The target is the copper chaperone PCu(A)C from Rhodospirillales.

Target sequence: MTMPAAASKGPITVTGAWARPTIAKMKISAAYFAATIADGATDTLIAAKTPVADKAELHQHIMQGDVAKMRPVDAVPLSPGHPVVFQPGGYHIMIMGVKNPPLREGTTFPLTLTFEKAGDVTVTVNVSKMGSGMSHGTMDHGKMDHGQHK

Starting nanobody, numbered sequentially along its chain: EVQLVESGGGLVQPGGSLRLSCAASGFSLDWFRNSWVRQAPGKGLEWIGRIDLEGRTRYNPSLKSLVTISRDNSKNTLYLQMNSLRAEDTATYYCATAARFDGRFEFYNWGQGTTVTVSS

Every structure and change in binding below is a prediction, not a measurement.

Q: Do F32V, F107Y and Y108R give the binder better predicted affinity than the starting design, our reference?

A: No, poorer affinity. In the reference, Phe32 in CDR1 rests on target Ile28, Met94 and Met96. In CDR3, Phe107 touches target Val67, and Tyr108 meets target His59 and Met96. The variant cannot be placed reliably. Lost aromatic packing may matter, but no single mutation can be blamed.

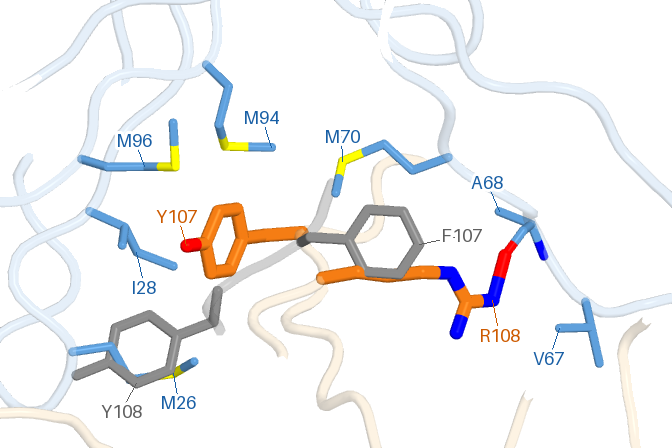
F107Y and Y108R with target Val67 and Met96, the old binder overlaid on the new pose, old side chains gray, new ones orange and target residues blue. Throughout, dashed lines are the polar contacts of just the one model drawn; the text follows the consensus of the predictions, so the two can differ.

Q: If you try W31L and A99Y, what outcome for binding do you anticipate?

A: A predicted decline. Trp31 in CDR1 spreads across target Lys27, Asp54, Lys55, Met96 and Gly97, while Ala99 in CDR3 grazes target Met26, Ile28 and Met70. Leucine may cover too little, or tyrosine may crowd its site, but the new arrangement is too uncertain to tell.

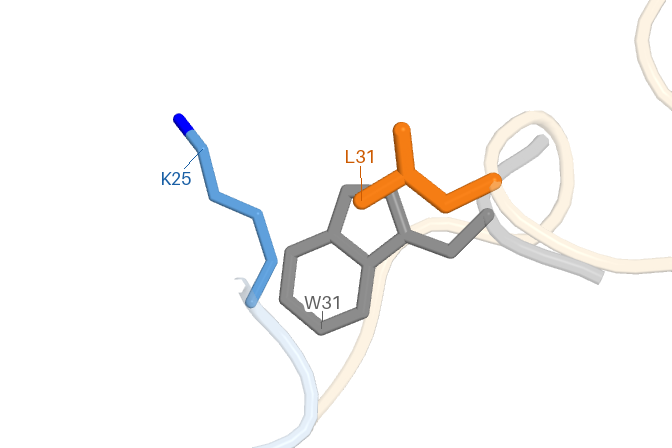
W31L with target Lys25, the old binder overlaid on the new pose.

Q: Is the variant with F32L and R58K predicted to be the better binder?

A: No, worse, and its placement is uncertain. Arg58 in CDR2 has no lasting contact to lose, so suspicion falls on F32L. Leucine is hydrophobic too, but lacks the flat ring that plausibly suits target Met94 and Met96.

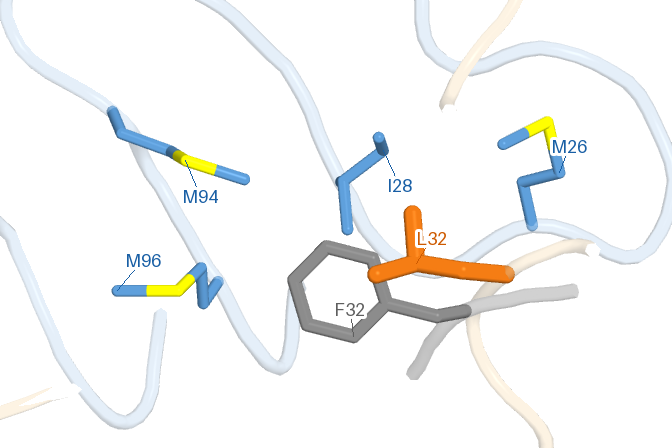
F32L with target Met26, Ile28, Met94 and Met96.

Q: With R33Y, is the binder expected to hold the target more firmly?

A: Yes, more firmly, and this becomes the reference. Arg33 in CDR1 only brushes target Met26, and tyrosine finds no consistent partner. The binder shifts, bringing its Phe101 against target Arg20. Removing a positive charge near a lysine-bearing target loop may help, though the local contacts do not explain the gain.

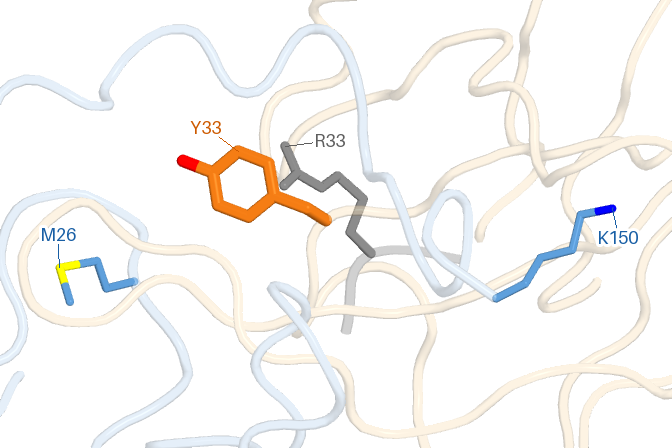
R33Y with target Met26 and Lys150.

Q: Do A99V and R100F in CDR3 give better predicted affinity than the reference has?

A: Yes, far better, and both carry forward. Where Ala99 only skims the surface, the larger, branched Val99 presses on target Ile28. Arg100 hardly reaches the target, and Phe100 makes no sustained contact. As the binder resettles, Glu106 gains target Lys69 and Tyr108 gains target Met94, while binder Trp31 and Phe101 give up some packing. Better hydrophobic filling may contribute, but this step cannot divide the credit.

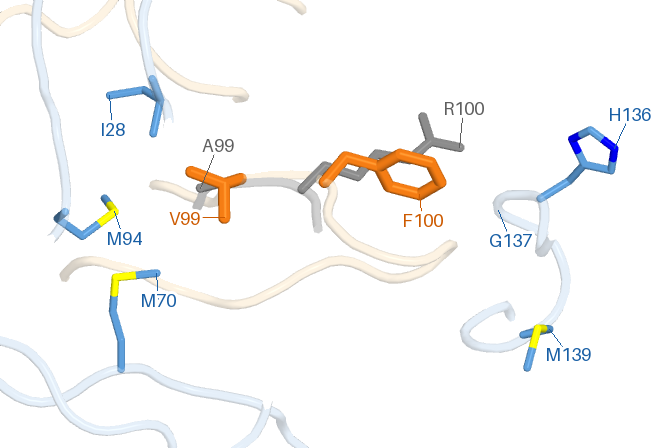
A99V and R100F with target Ile28, Met70, Met94 and Met139.

Q: What do you expect for binding from W31L together with R50Q?

A: A large predicted decline, with no dependable placement. Binder Trp31 lies against target Lys27, Ile28, Met96 and Gly97 in the reference, whereas Arg50 in CDR2 has no regular partner on the target. Both variants containing W31L fare poorly, suggesting that the broad indole ring matters, although neither tests it alone.

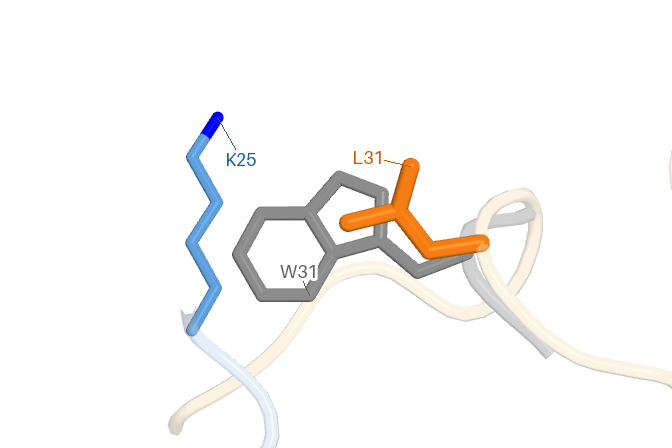
W31L with target Lys25, the old binder superimposed on the new pose.

Q: Is the variant with L53Q and E106L predicted to bind better?

A: Yes, better, and it becomes the reference. In CDR3, Leu106 gives up glutamate's hydrogen bond to target His61 but keeps the packing against target His61, Ala68, Lys69 and Met70. A nonpolar side chain may be cheaper to bury there than a charged one. In CDR2, Gln53 loses leucine's contact with target Met26 and just grazes target Lys25. Binder Arg58 also picks up target His149.

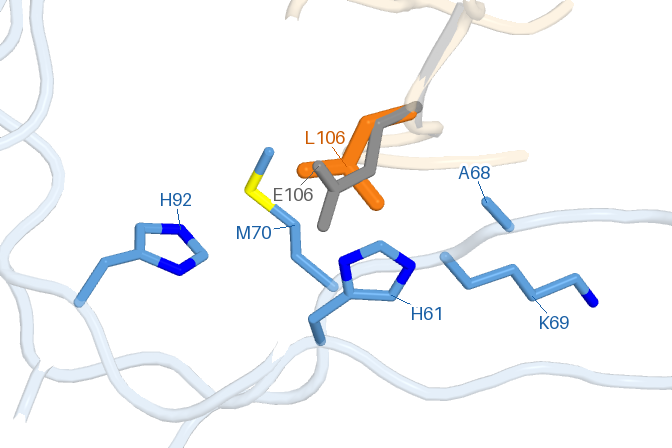
E106L with target His61, Ala68, Lys69 and Met70.

Q: With Q53L and V99A, does the modelled binder hold on more firmly?

A: No, less firmly. Leu53 regains target Met26, but Ala99 scarcely reaches target Ile28, which valine contacts fully. The binder moves, its Phe101 gaining target Ile28, Ser29 and Met94 and its Arg58 leaving target His149. The added contacts apparently do not repay the losses.

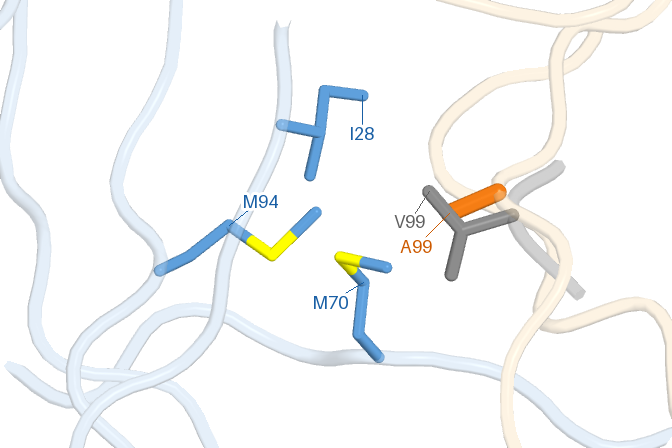
V99A with target Ile28, Met70 and Met94.

Q: Do F101L and R104A in CDR3 improve predicted affinity over the reference?

A: No, it is far poorer. Phe101 touches target Arg20 and Ala30, and leucine keeps only Arg20. Ala104 loses arginine's packing on target Met63 and Ala68 and its salt bridge to target Asp140. The binder also shifts, putting its Arg56 near the similarly charged target Lys25. Either shortened side chain could be responsible.

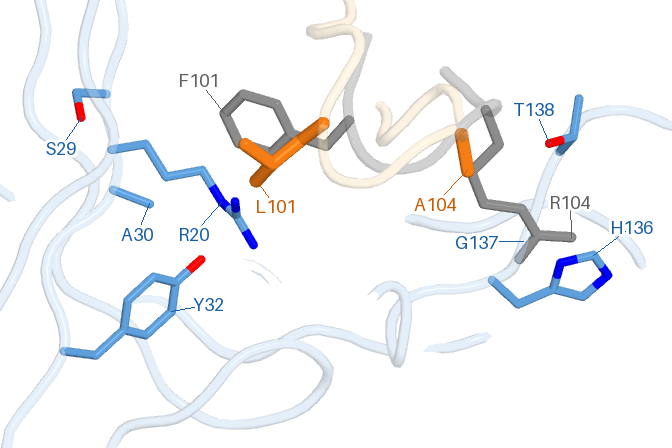
F101L and R104A with target Arg20, Ser29 and Ala30.

Q: If you try F105Y and L106E in CDR3, how do you expect binding to respond?

A: With a predicted decline. Binder residue 105 only brushes target Ala68 with either ring. Glu106 recovers its hydrogen bond to target His61 and keeps the same packing partners, while binder Arg58 loses target His149. Together with step 7, this suggests that leucine suits the site better despite the missing bond, though neither step isolates it.

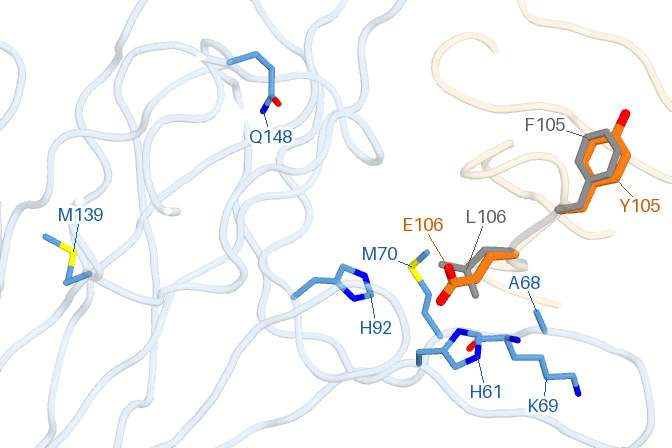
L106E and F105Y with target His61, Ala68, Lys69 and Met70.

Q: Is the variant with V99N and D102E predicted to be the better binder?

A: No, far worse. Polar Asn99 makes only glancing contact with target Ile28 and Met70. Further along CDR3, Asp102's salt bridge to target Arg20 disappears. The longer Glu102 instead touches target Pro88 and hydrogen-bonds to target Tyr32 and the backbone of Gly89. The binder shifts, losing some packing at Arg58, Leu106 and Tyr108 and bringing Arg56 near target Lys25. Keeping a charge does not guarantee keeping its partner.

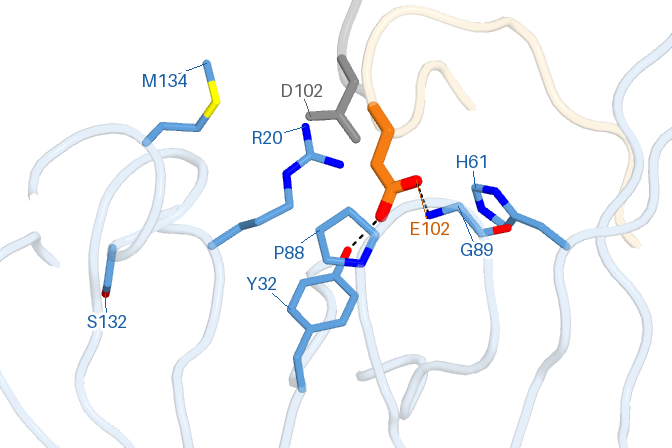
D102E with target Arg20, Tyr32, Pro88 and Gly89.

Q: With V99A alone, is the binder expected to grip more firmly?

A: No, less firmly. Removing two methyl groups reduces the packing on target Ile28 to a light touch. Binder Phe101 gains target Ile28, Ser29 and Met94, but binder Phe107 and Trp110 lose target Lys69. This step isolates valine's advantage in this reference, probably a matter of filling hydrophobic space.

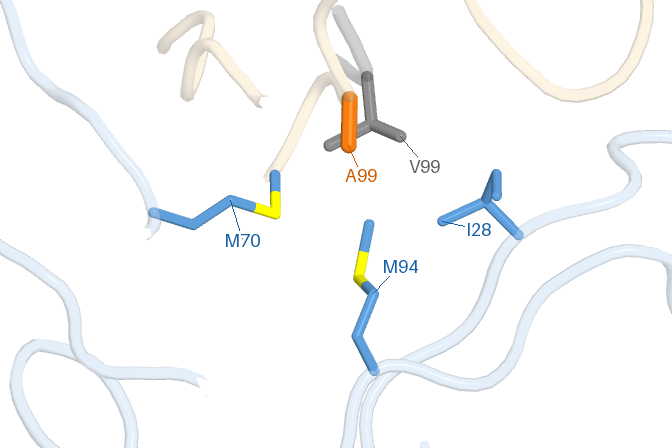
V99A beside target Ile28, Met70 and Met94.

Q: Do F101Y, R104G and F107L in CDR3 give better predicted affinity than the reference has?

A: No, far poorer, and no reliable arrangement emerges. In the reference, Phe101 meets target Arg20 and Ala30, Arg104 reaches target Met63, Ala68 and Asp140, and Phe107 rests on target Val67 and Lys69. An added hydroxyl, a flexible glycine or a lost ring could each unsettle the loop.

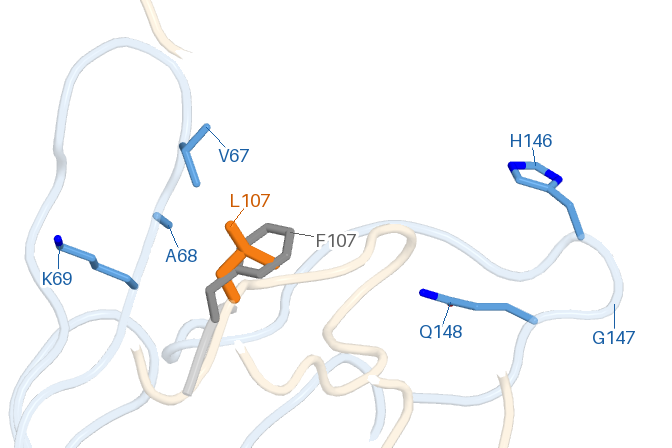
F107L with target Val67, Ala68 and Lys69.

Q: What outcome for binding do you anticipate from Q53L, R56D and V99A?

A: A predicted improvement, and all three carry forward. In CDR2, Arg56 has no stable partner, whereas Asp56 forms a salt bridge with target Lys25. Leu53 now shares a backbone hydrogen bond with that lysine and lies along target Lys25, Met26 and Lys27, and Ala99 nestles against target Met26 and Ile28. Binder Tyr33 also engages this loop, and binder Trp31 trades target Ile28 for a backbone bond to Lys27. Only R56D separates this variant from step 8, so the charge reversal makes the difference, plausibly by drawing the loops together.

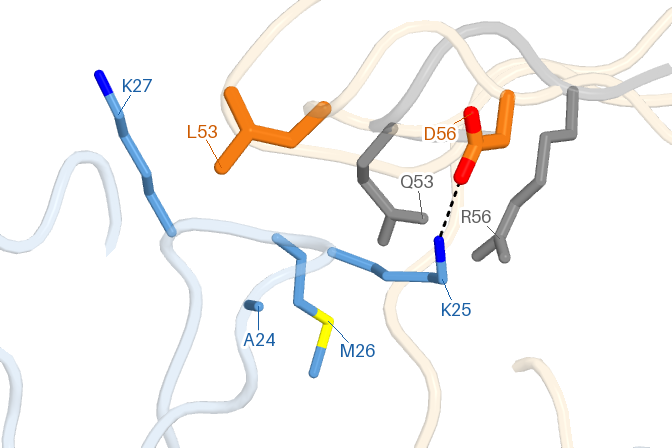
Q53L and R56D with target Ala24, Lys25, Met26 and Lys27.

Q: Is the variant with E54L and G103Q predicted to be the better binder?

A: No, far worse. Glu54 in CDR2 touches target Ala24 and forms a salt bridge with target Lys25, whereas leucine merely rests against that lysine. In CDR3, Gly103 has no consistent partner and glutamine only grazes target Gln148. Binder Leu53 also loses its backbone bond, suggesting that the missing charge loosens CDR2.

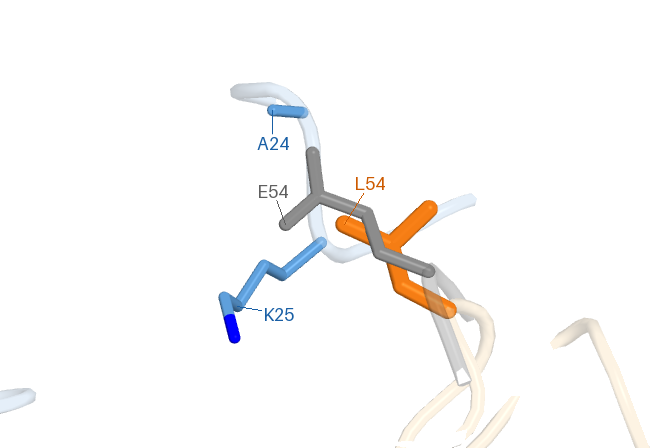
E54L with target Ala24 and Lys25.

The best design comes from step 14. It carries R33Y, R56D, R100F and E106L, and is predicted to bind far better than the start, with a confidently modelled interface.

Final sequence: EVQLVESGGGLVQPGGSLRLSCAASGFSLDWFYNSWVRQAPGKGLEWIGRIDLEGDTRYNPSLKSLVTISRDNSKNTLYLQMNSLRAEDTATYYCATAAFFDGRFLFYNWGQGTTVTVSS

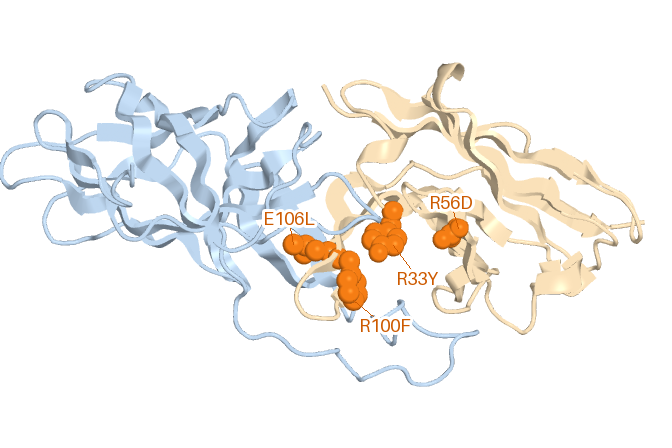
The final complex, with the target pale blue, the binder pale orange and the side chains that differ from the start as orange spheres.

The predictions favor aromatic side chains at binder Trp31, Phe32, Phe101, Phe107 and Tyr108 across the target's methionine-rich strands, with Phe107's backbone bonding to target Ala68 and Met70. They also favor nonpolar Leu106, acidic Glu54 and Asp56 facing target Lys25, and Asp102 facing target Arg20. Binder position 99 suits a small hydrophobic residue: valine is preferred alongside Arg56, while alanine serves alongside Leu53 and Asp56. Most of these preferences are inferred from combined mutations, but together they argue against shrinking the aromatics, placing polar groups at 99 or 106, or pointing positive charge at target Lys25.